The target was the small ribosomal subunit protein bS6 from Actinomycetes, a component of the small ribosomal subunit; the sequence used may be one domain of it.

Target sequence: MGEFCPPRAYPAASRRTTQTSCHGTTVADQPIGGEYVLRHYEVMVILDPSLEERTVAPSLDTYLNVIRTSGGSVEKLDVWGRRRLSFEINKKAEGIYAVIDLQASPEAVAELDRQLRLNESVLRTKVIRPEVR

The binder was a minibinder of 68 residues.

Starting design: PQHPNAGLSPNERLLERFYREMDRLVEKAKRGEVTREDIRRRQRKWGEIFPINMEFFLRIIRKILAQQ

Modelled complex:
């Protein structure tokens, strides 16, 4: 199926928890301090063209929970659609482009980028911080 | 696909050069130092090679300029 999968089980905060079946439990991890300073970021993601375009936004939105749990926010998720690539990536001549406007800490954006790049359906990412400060 | 990267392919090097030039243009825009001619020059150089990526960068640059 060409569905774009969200991250595998989102990262439970499982480091020191030994035994947990606490998924229905309330409290997820609270945002860690250190995300106090939020900045605007723009992220371009190029995805495998075999994906169903309608699944792209929901799946990306699931990845974006990394931003939300870190205290940031998603200002816009804009799926531009399938476009021809200037050269092949992973033998694909096209890709689905999506552009995401975020307010987030640098650490949260780096983690989002890392998680996206683990997915085989993500062909390329580019992160830009347009804000001066 | 080639497993390791012994080095970047020519196309990958070209894309990296494009990203570097456009990243520098974004920084210039943030400092209020970019001119219309700077933008036109980059669009002439890269616009047919990487049209979609160029559109992404131009969108960002326009946002920066509108806030100044």
């Amino acid at each position: 199926m060409g569905e774009f999968c969200p991250p595998r089980a989102y990262p439970a905060a499982s480091r020191r928890t030994t035994q947990t079946s606490c998924h229905g439990t309330t409290v997820a991890d609270q945002p860690i301090g250190g995300e106090y300073v939020l900045r605007h970021y723009e992220v371009m993601v190029i995805l495998d063209p075999s994906l169903e375009e309608r699944t792209v936004a929901p799946s990306l939105d699931t990845y974006l929970n990394v931003i939300r749990t870190s205290g940031g926010s998603v200002e816009k998720l804009d799926v531009w659609g399938r476009r021809r690539l200037s050269f092949e990536i992973n033998k694909k001549a096209e890709g689905i482009y999506a552009v995401i406007d975020l307010q987030a800490s640098p650490e949260a954006v780096a983690e989002l980028d890392r998680q996206l790049r683990l997915n085989e359906s993500v062909l390329r990412t580019k992160v830009i911080r347009p804000e001066v400060r | 696909p080639q497993h390791p990267n012994a080095g970047l392919s020519p196309n990958e090097r070209l894309l990296e050069r494009f990203y570097r030039e456009m990243d520098r243009l974004v920084e210039k825009a943030k400092r209020g130092e970019v001119t219309r001619e700077d933008i036109r020059r980059r669009q002439r150089k890269w616009g047919e090679i990487f049209p979609i990526n160029m559109e992404f960068f131009l969108r960002i640059i326009r946002k920066i300029l509108a806030q100044q």

No assay was run: the structures, and every effect on binding, are a model's predictions. In the starting model, helices 1 and 3 of the binder carried most of the interface. On helix 3, Phe56 lay among the target's Glu42, Val43, Met44, Trp80, Val99 and Ile128, while Arg59 and Lys63 formed salt bridges with the target's Glu42 and Asp101. On helix 1, Asp23 paired with the target's Lys126, and Lys30 reached the tail around Arg129 to Val132. Leu15 and Phe50 touched the target's Phe87.

Each round's changes were made together on the incumbent, the best design so far, and were kept only if the set was predicted to improve it.

The first round put asparagine in place of Asp23 on helix 1, arginine in place of Phe50 in a loop, and alanine in place of Glu55 on helix 3. Against the incumbent, the set was predicted to be far weaker. Asp23 had held a salt bridge with the target's Lys126, Phe50 had packed on Ser86 and Phe87, and Glu55 on Trp80. The model was too unsure of the variant's placement for new contacts to be read. Asparagine has no charge to offer Lys126, which may have contributed.

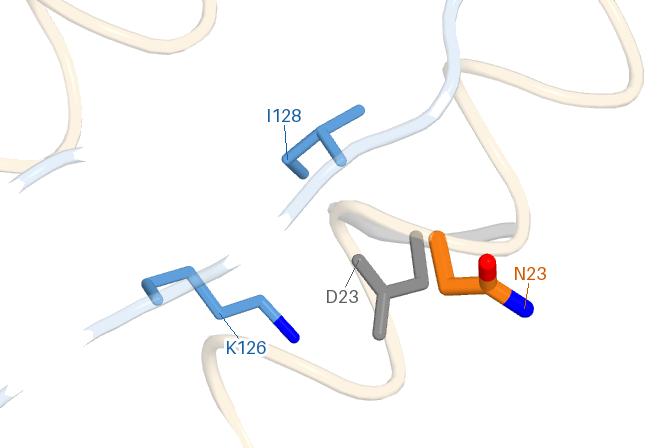
Asparagine in place of Asp23, laid onto the earlier design's pose, near the target's Lys126 and Ile128; the old side chain is gray, the new one orange and the target's residues blue. Each close-up shows one of several predicted models, with close polar atoms joined by dashes; the discussion ignores those that don't recur across predictions.

The next round's changes were serine in place of Asn11 and glutamate in place of Asp23, both on helix 1, and histidine in place of Arg59 on helix 3. The variant looked, by prediction, like a much worse binder than the incumbent. Ser11 still touched the target's Phe87, and Glu23 kept the salt bridge with Lys126 while also touching Ile128. Arg59's salt bridges with Glu42 and Asp101 gave way to a single hydrogen bond from His59 to Glu42. Weaker charge pairing there is a plausible cause, though not an isolated one.

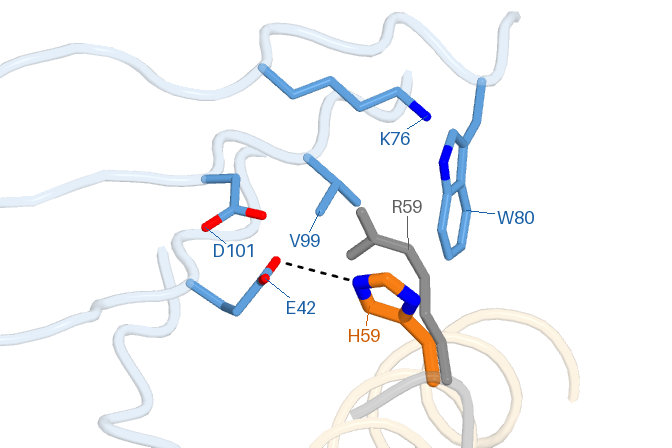
Histidine in place of Arg59, with the target's Glu42, Lys76, Trp80, Val99 and Asp101.

Isoleucine then took the place of Lys30 near the end of helix 1, with glutamate in place of Phe57 and valine in place of Ile64 on helix 3. The sequence containing these changes was predicted to bind the target far more loosely. Lys30's side chain had hydrogen-bonded to the backbone of the target's Arg129 and packed on Pro130 and Val132; Phe57 had touched Ile128, and Ile64 had touched Pro130. No trustworthy pose replaced these contacts. Isoleucine's side chain cannot form Lys30's hydrogen bond, a likely part of the loss.

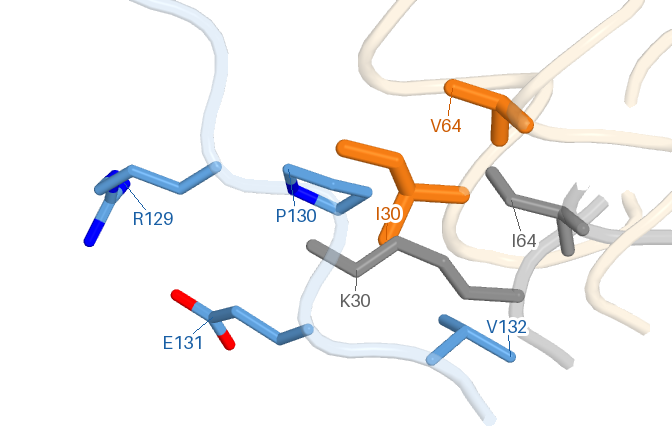
Isoleucine in place of Lys30 and valine in place of Ile64, with the target's Arg129, Pro130, Glu131 and Val132.

Two changes made up the following round: tryptophan in place of Tyr19 on helix 1 and alanine in place of Arg59 on helix 3. With them, binding to the target would probably be compromised, according to the model. Trp19 kept Tyr19's contact with the target's Lys126 and added Arg124. Ala59, however, had no steady contact where Arg59 had bridged Glu42 and Asp101, and Phe56 lost Val43. The missing positive charge probably mattered more than the added aromatic surface helped.

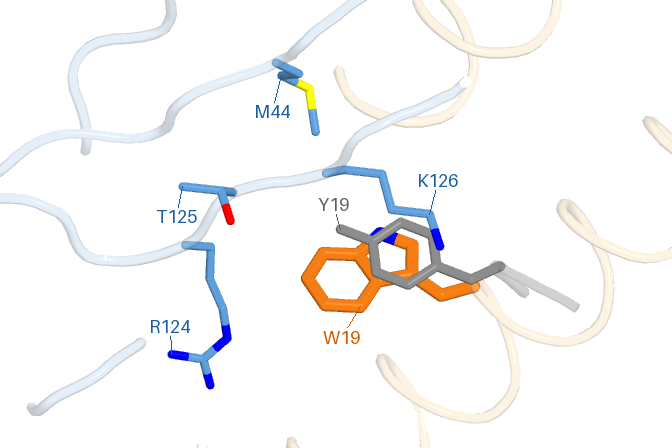
Tryptophan in place of Tyr19, with the target's Met44, Arg124, Thr125 and Lys126.

Next came isoleucine in place of Asn11 and leucine in place of Lys30 on helix 1, and arginine in place of Glu55 on helix 3. Predicted affinity for the target was sharply reduced. The incumbent's Asn11 had touched Phe87, Lys30 had held the backbone of Arg129, and Glu55 had packed on Trp80. The variant's position was too uncertain to show what became of them. Leucine, like isoleucine earlier, cannot supply the lysine's hydrogen bond, which may explain part of the drop.

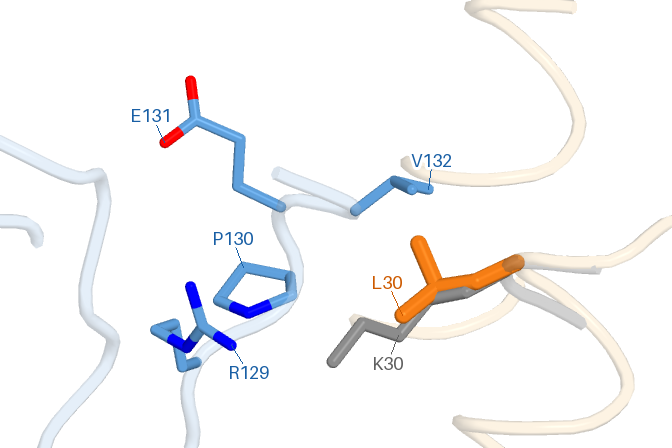
Leucine in place of Lys30, laid onto the earlier design's pose, near the target's Arg129, Pro130, Glu131 and Val132.

Helix 3 alone was altered in the next round, with leucine in place of Asn53, aspartate in place of Arg59 and tyrosine in place of Lys63. The variant's grip on the target was predicted to be far looser than before. Asn53 had made only marginal contact with Met44 and Tyr97, but Arg59 and Lys63 had both bridged the target's Glu42 and Asp101. No dependable new pose emerged. Asp59 would bring negative charge towards two acids, so repulsion is a reasonable suspicion.

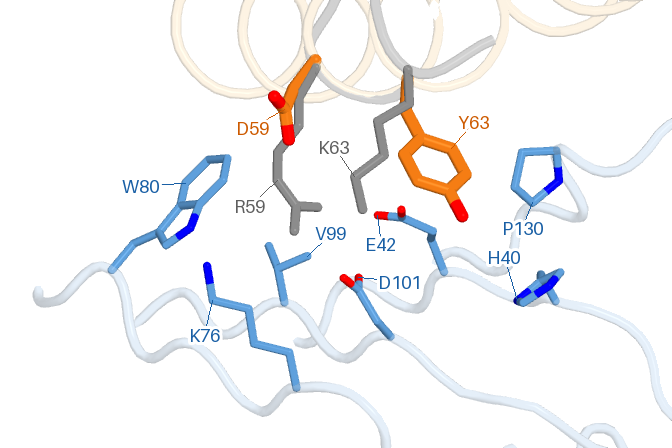
Aspartate in place of Arg59 and tyrosine in place of Lys63, laid onto the earlier design's pose, near the target's His40, Glu42, Lys76, Trp80, Val99, Asp101 and Pro130.

The next pair was alanine in place of Val26 on helix 1 and phenylalanine in place of Asn53 on helix 3. Against the incumbent, the prediction was far weaker binding. Yet Phe53 packed on the target's Met44, Ile46 and Arg124, and the binder's Glu12 gained a salt bridge with Arg124. On the other side, Val26's slight contact with Ile128 disappeared and Phe56 lost Val43. These contacts do not explain so large a fall.

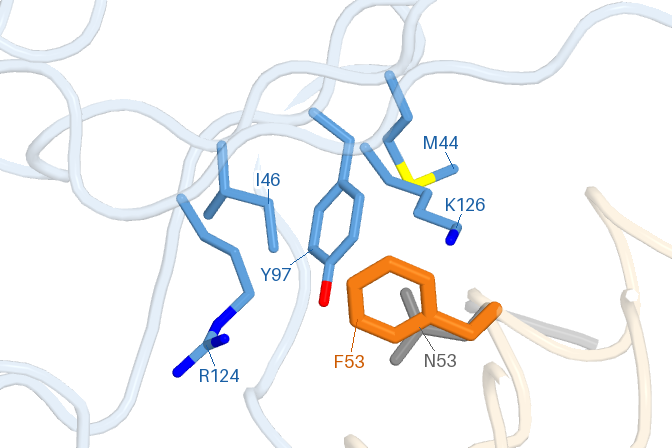
Phenylalanine in place of Asn53, with the target's Met44, Ile46, Tyr97, Arg124 and Lys126.

Proline in place of Lys30 on helix 1 was then combined with serine in place of Phe57 and glutamine in place of Arg59 on helix 3. This variant looked like a much worse binder in the model. At stake were Lys30's hold on the target's tail, Phe57's contact with Ile128 and Arg59's bridges to Glu42 and Asp101. The replacement contacts could not be resolved. Glutamine is polar but uncharged, so it probably could not stand in for arginine beside the two acids.

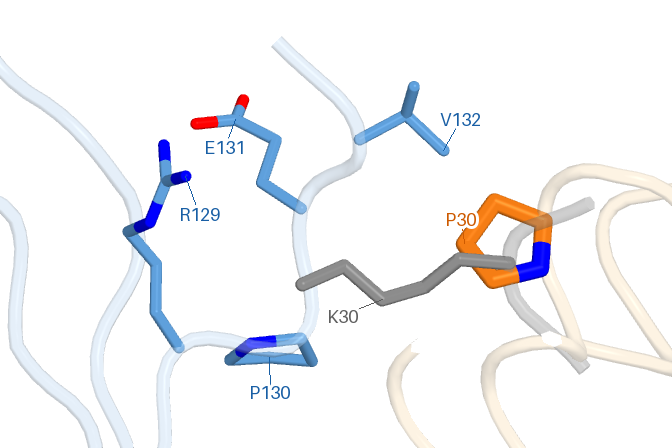
Proline in place of Lys30, laid onto the earlier design's pose, near the target's Arg129, Pro130, Glu131 and Val132.

Another round set methionine in place of Leu15 and glycine in place of Asp23 on helix 1, and leucine in place of Arg59 on helix 3. The model had the resulting sequence binding the target much more loosely. Leu15 had packed on Phe87 and Arg124, while Asp23 and Arg59 had supplied salt bridges to Lys126 and to Glu42 and Asp101. The new arrangement was left unsettled. Two charged side chains had gone at once, a likely cost.

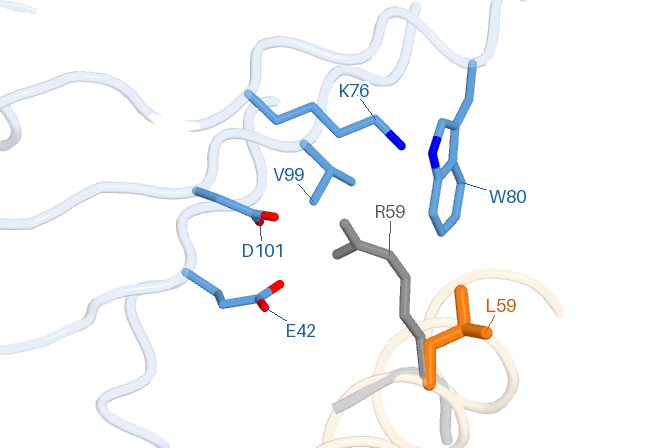
Leucine in place of Arg59, laid onto the earlier design's pose, near the target's Glu42, Lys76, Trp80, Val99 and Asp101.

Tyrosine in place of Leu15 on helix 1, asparagine in place of Phe50 in the loop and glutamate in place of Arg59 on helix 3 followed. If these changes were made, binding would probably be severely compromised. The whole pose shifted. Tyr15 packed on the target's Phe87 and Ile89, Asn50 kept Phe87 but not Ser86, and the binder's Glu16 gained a salt bridge with Arg124. Glu59 made no steady contact, and Phe56 lost Val43. Negative charge facing Glu42 and Asp101 may have driven position 59 away.

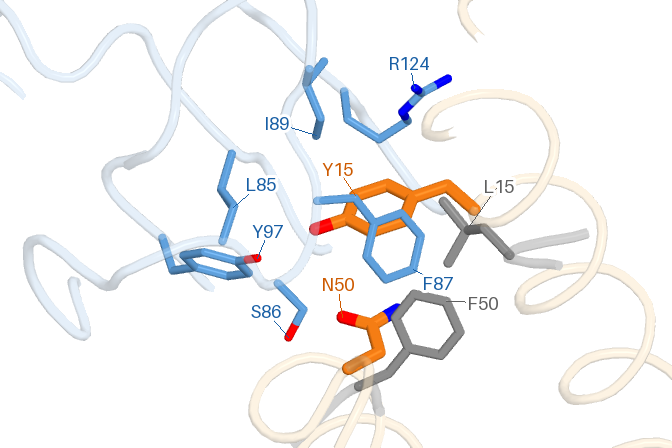
Tyrosine in place of Leu15 and asparagine in place of Phe50, with the target's Leu85, Ser86, Phe87, Ile89, Tyr97 and Arg124.

The next two changes were methionine in place of Val26 on helix 1 and asparagine in place of Phe56 on helix 3. Affinity for the target was predicted to be greatly reduced. Val26 had barely met the target's Ile128, whereas Phe56 had touched Glu42, Val43, Met44, Trp80, Val99 and Ile128. The variant could not be placed with confidence. A small polar side chain probably suits those mostly nonpolar neighbors poorly.

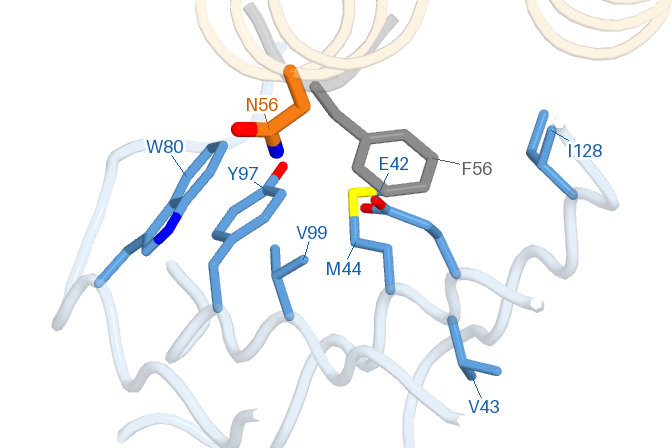
Asparagine in place of Phe56, laid onto the earlier design's pose, near the target's Glu42, Val43, Met44, Trp80, Tyr97, Val99 and Ile128.

Lysine in place of Ile49, near the end of helix 2, was paired with proline in place of Ile52, early in helix 3. The variant's grip on the target was predicted to be tighter than before, and it became the incumbent. Lys49 packed on Phe87, replacing a hydrogen bond from Ile49's backbone to Ser86. Pro52 kept the target's Arg83 and Tyr97 but lost Trp80. Elsewhere, Glu16 formed a salt bridge with Arg124 and Asn53 a hydrogen bond with Tyr97. That new pairing of opposite charges may have helped; the two changes were not separated.

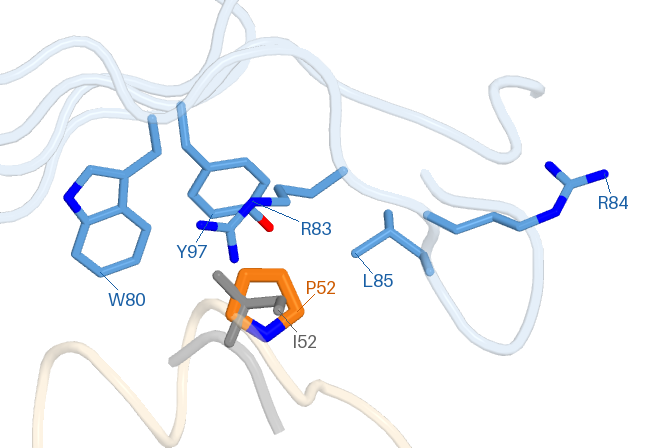
Proline in place of Ile52, with the target's Trp80, Arg83, Arg84, Leu85 and Tyr97.

On this new incumbent, arginine was put in place of Asp23 on helix 1 and in place of Lys49 on helix 2. The prediction, against the incumbent, was weaker binding. Arg23 sat near the target's Lys126, where Asp23 had formed a salt bridge, and Glu16 lost its bridge to Arg124. Lys30 did gain a hydrogen bond to the backbone of Glu131, and Arg49's backbone one to Ser86. Repulsion between Arg23 and Lys126 is the likeliest cost.

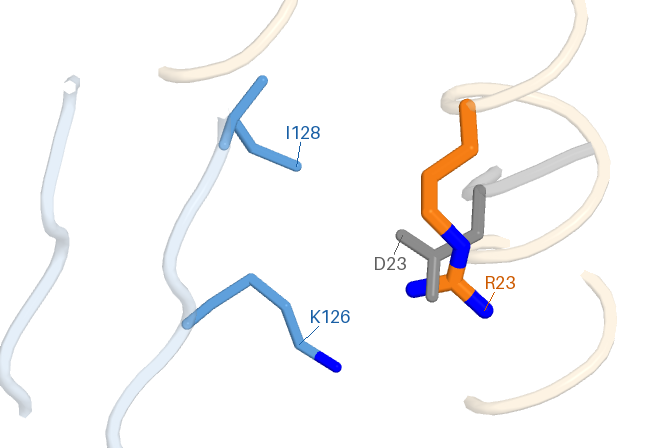
Arginine in place of Asp23, with the target's Lys126 and Ile128.

Phenylalanine in place of Tyr19 on helix 1, arginine in place of Lys45 on helix 2 and proline in place of Asn53 on helix 3 came next. The variant looked like a better binder than the incumbent, by prediction, and replaced it. Phe19 kept Met44 and added the target's Arg124 and Lys126. Pro53 gave up a hydrogen bond to Tyr97 but packed on both Met44 and Tyr97, while Pro52 regained Trp80 and Phe56 regained Val43. Arg45, like Lys45, touched nothing steadily. Compact, nonpolar Pro53 may suit this spot, where sets with the larger leucine and phenylalanine had fared badly.

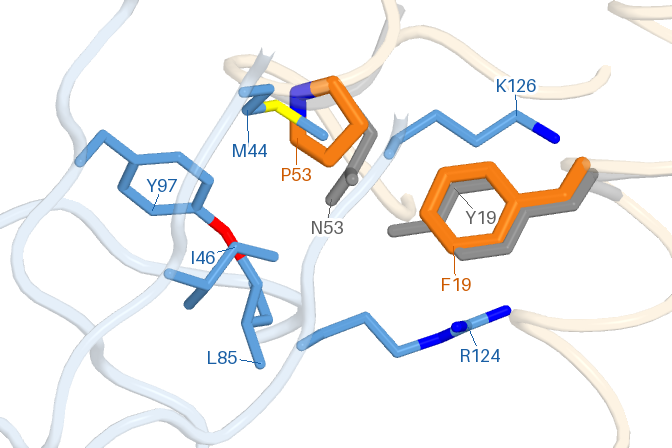
Phenylalanine in place of Tyr19 and proline in place of Asn53, with the target's Met44, Ile46, Leu85, Tyr97, Arg124 and Lys126.

The following round used glutamate in place of Ala6 and isoleucine in place of Val34, both in loops, and glutamate in place of Pro53 on helix 3. The sequence was predicted to bind the target more loosely. Positions 6 and 34 had no steady contact before or after. Glu53 kept Met44 and Tyr97 and even gained a hydrogen bond to Tyr97, but Gln67 lost its hydrogen bonds to the backbone of Pro130 and Val132. A charged side chain against Met44 may also have been unfavorable.

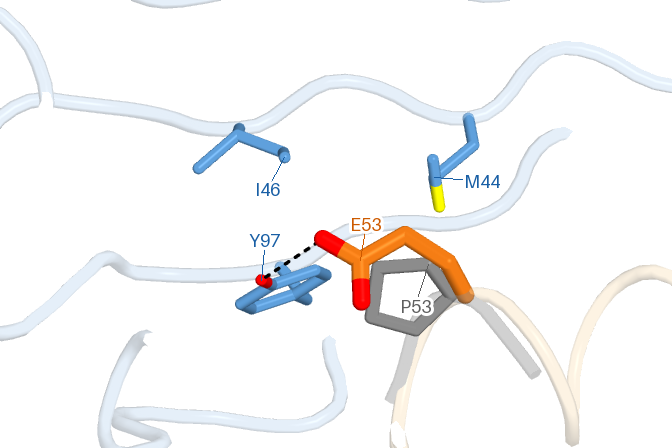
Glutamate in place of Pro53, with the target's Met44, Ile46 and Tyr97.

Arginine in place of Pro52 and phenylalanine in place of Glu55, both on helix 3, formed the next pair. With these changes, binding would probably be left about where it was, so the incumbent stayed. Arg52 held Trp80 and Tyr97 but lost Arg83. Phe55 still packed on Trp80 but gave up Glu55's salt bridge with Arg83, and Lys63 lost its bridge to Asp101. Aromatic packing of Phe55 on Trp80 may have offset some of the lost charge pairing.

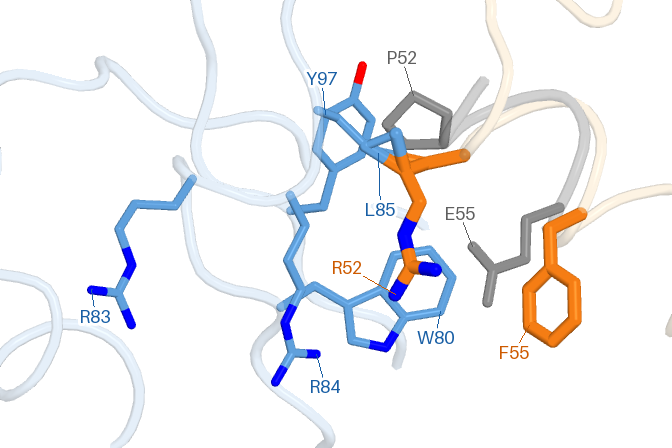
Arginine in place of Pro52 and phenylalanine in place of Glu55, with the target's Trp80, Arg83, Arg84, Leu85 and Tyr97.

Tyrosine then stood in place of Glu16 on helix 1, with isoleucine in place of Arg59 and threonine in place of Lys63 on helix 3. Predicted affinity for the target was far lower. Glu16 had bridged Arg124, and Lys63 had bridged Glu42 and Asp101. Arg59, by now, was only near the like-charged Lys76. The model offered no reliable view of the new contacts. Loss of the charges at 16 and 63 is a sensible explanation, but the shares cannot be divided.

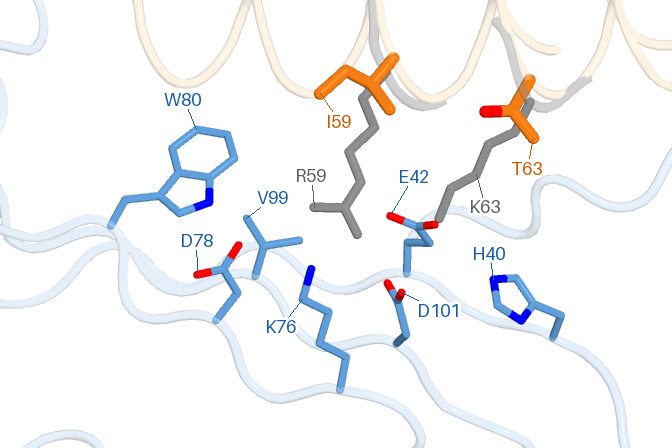
Threonine in place of Lys63 and isoleucine in place of Arg59, laid onto the earlier design's pose, near the target's His40, Glu42, Lys76, Asp78, Trp80, Val99 and Asp101.

Another round brought isoleucine in place of Val34 in a loop, methionine in place of Arg42 on helix 2 and tryptophan in place of Phe56 on helix 3. The grip on the target was predicted to be tighter than before, and the set was kept. Trp56 held every target contact Phe56 had made and added a hydrogen bond to Glu42. Met22 gained Ile128, Leu15 gained Arg124 and Ile60 gained Pro130, while Phe19 lost Met44. Positions 34 and 42 touched nothing steadily, so the larger aromatic at 56 is the likelier source of the gain, though it was not tested alone.

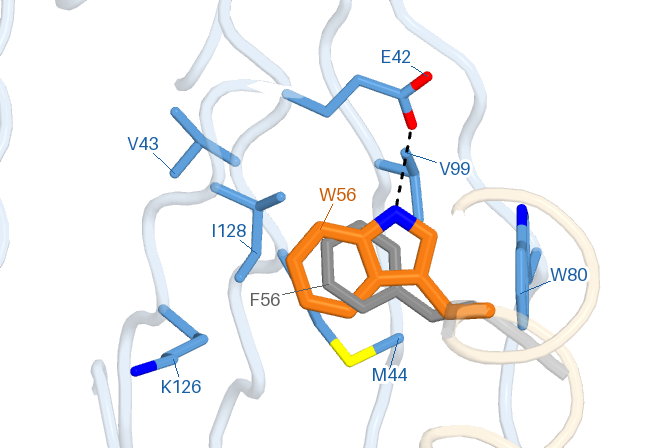
Tryptophan in place of Phe56, with the target's Glu42, Val43, Met44, Trp80, Val99, Lys126 and Ile128.

That variant was the overall best, predicted to bind far better than the starting design.

Final design: PQHPNAGLSPNERLLERFFREMDRLVEKAKRGEITREDIRRMQRRWGEKFPPPMEWFLRIIRKILAQQ

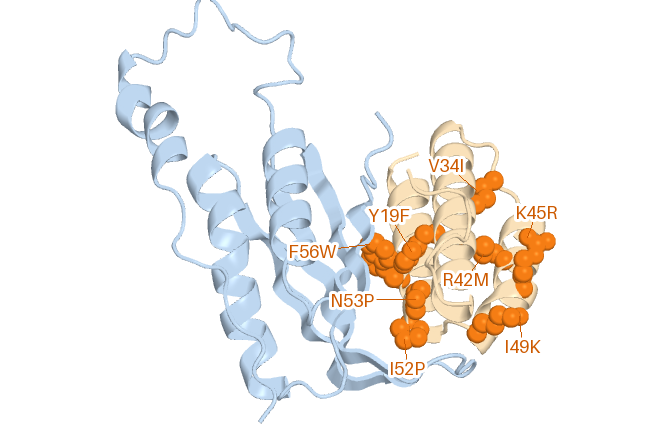
The whole final complex, with the target pale blue, the binder pale orange and the side chains that differ from the start shown as orange spheres.

What the predictions favor for this target is a nonpolar center ringed by well-placed charges. At the center, position 56 of the binder wants a large aromatic: tryptophan came with a gain, asparagine with a steep loss. Beside it, prolines at 52 and 53 suit the target's Trp80, Arg83 and Tyr97, though arginine at 52 was tolerated alongside Phe55. Leucine, phenylalanine and glutamate at 53 all came in losing sets. Phenylalanine at 19 fits near Arg124 and Lys126.

Around that center, the predictions favor acids at 16 and 23, facing Arg124 and Lys126, and lysine at 63, facing Glu42 and Asp101. Aspartate is the safer choice at 23, since even the set with glutamate fared badly. Lysine at 30 should stay, to hold the backbone of the target's tail; isoleucine, leucine and proline there all accompanied large losses. Arginine at 59 is also best left alone: every set that replaced it lost, although its final contact, packing on Trp80, does not fully explain why.

The things to avoid are positive charge facing Lys126, negative charge facing Glu42 and Asp101, and small polar side chains at the center. Most of these changes were tested in company, so each lesson is a well-supported suspicion rather than a proven rule. More contacts did not always mean stronger predicted binding, as phenylalanine at 53 showed.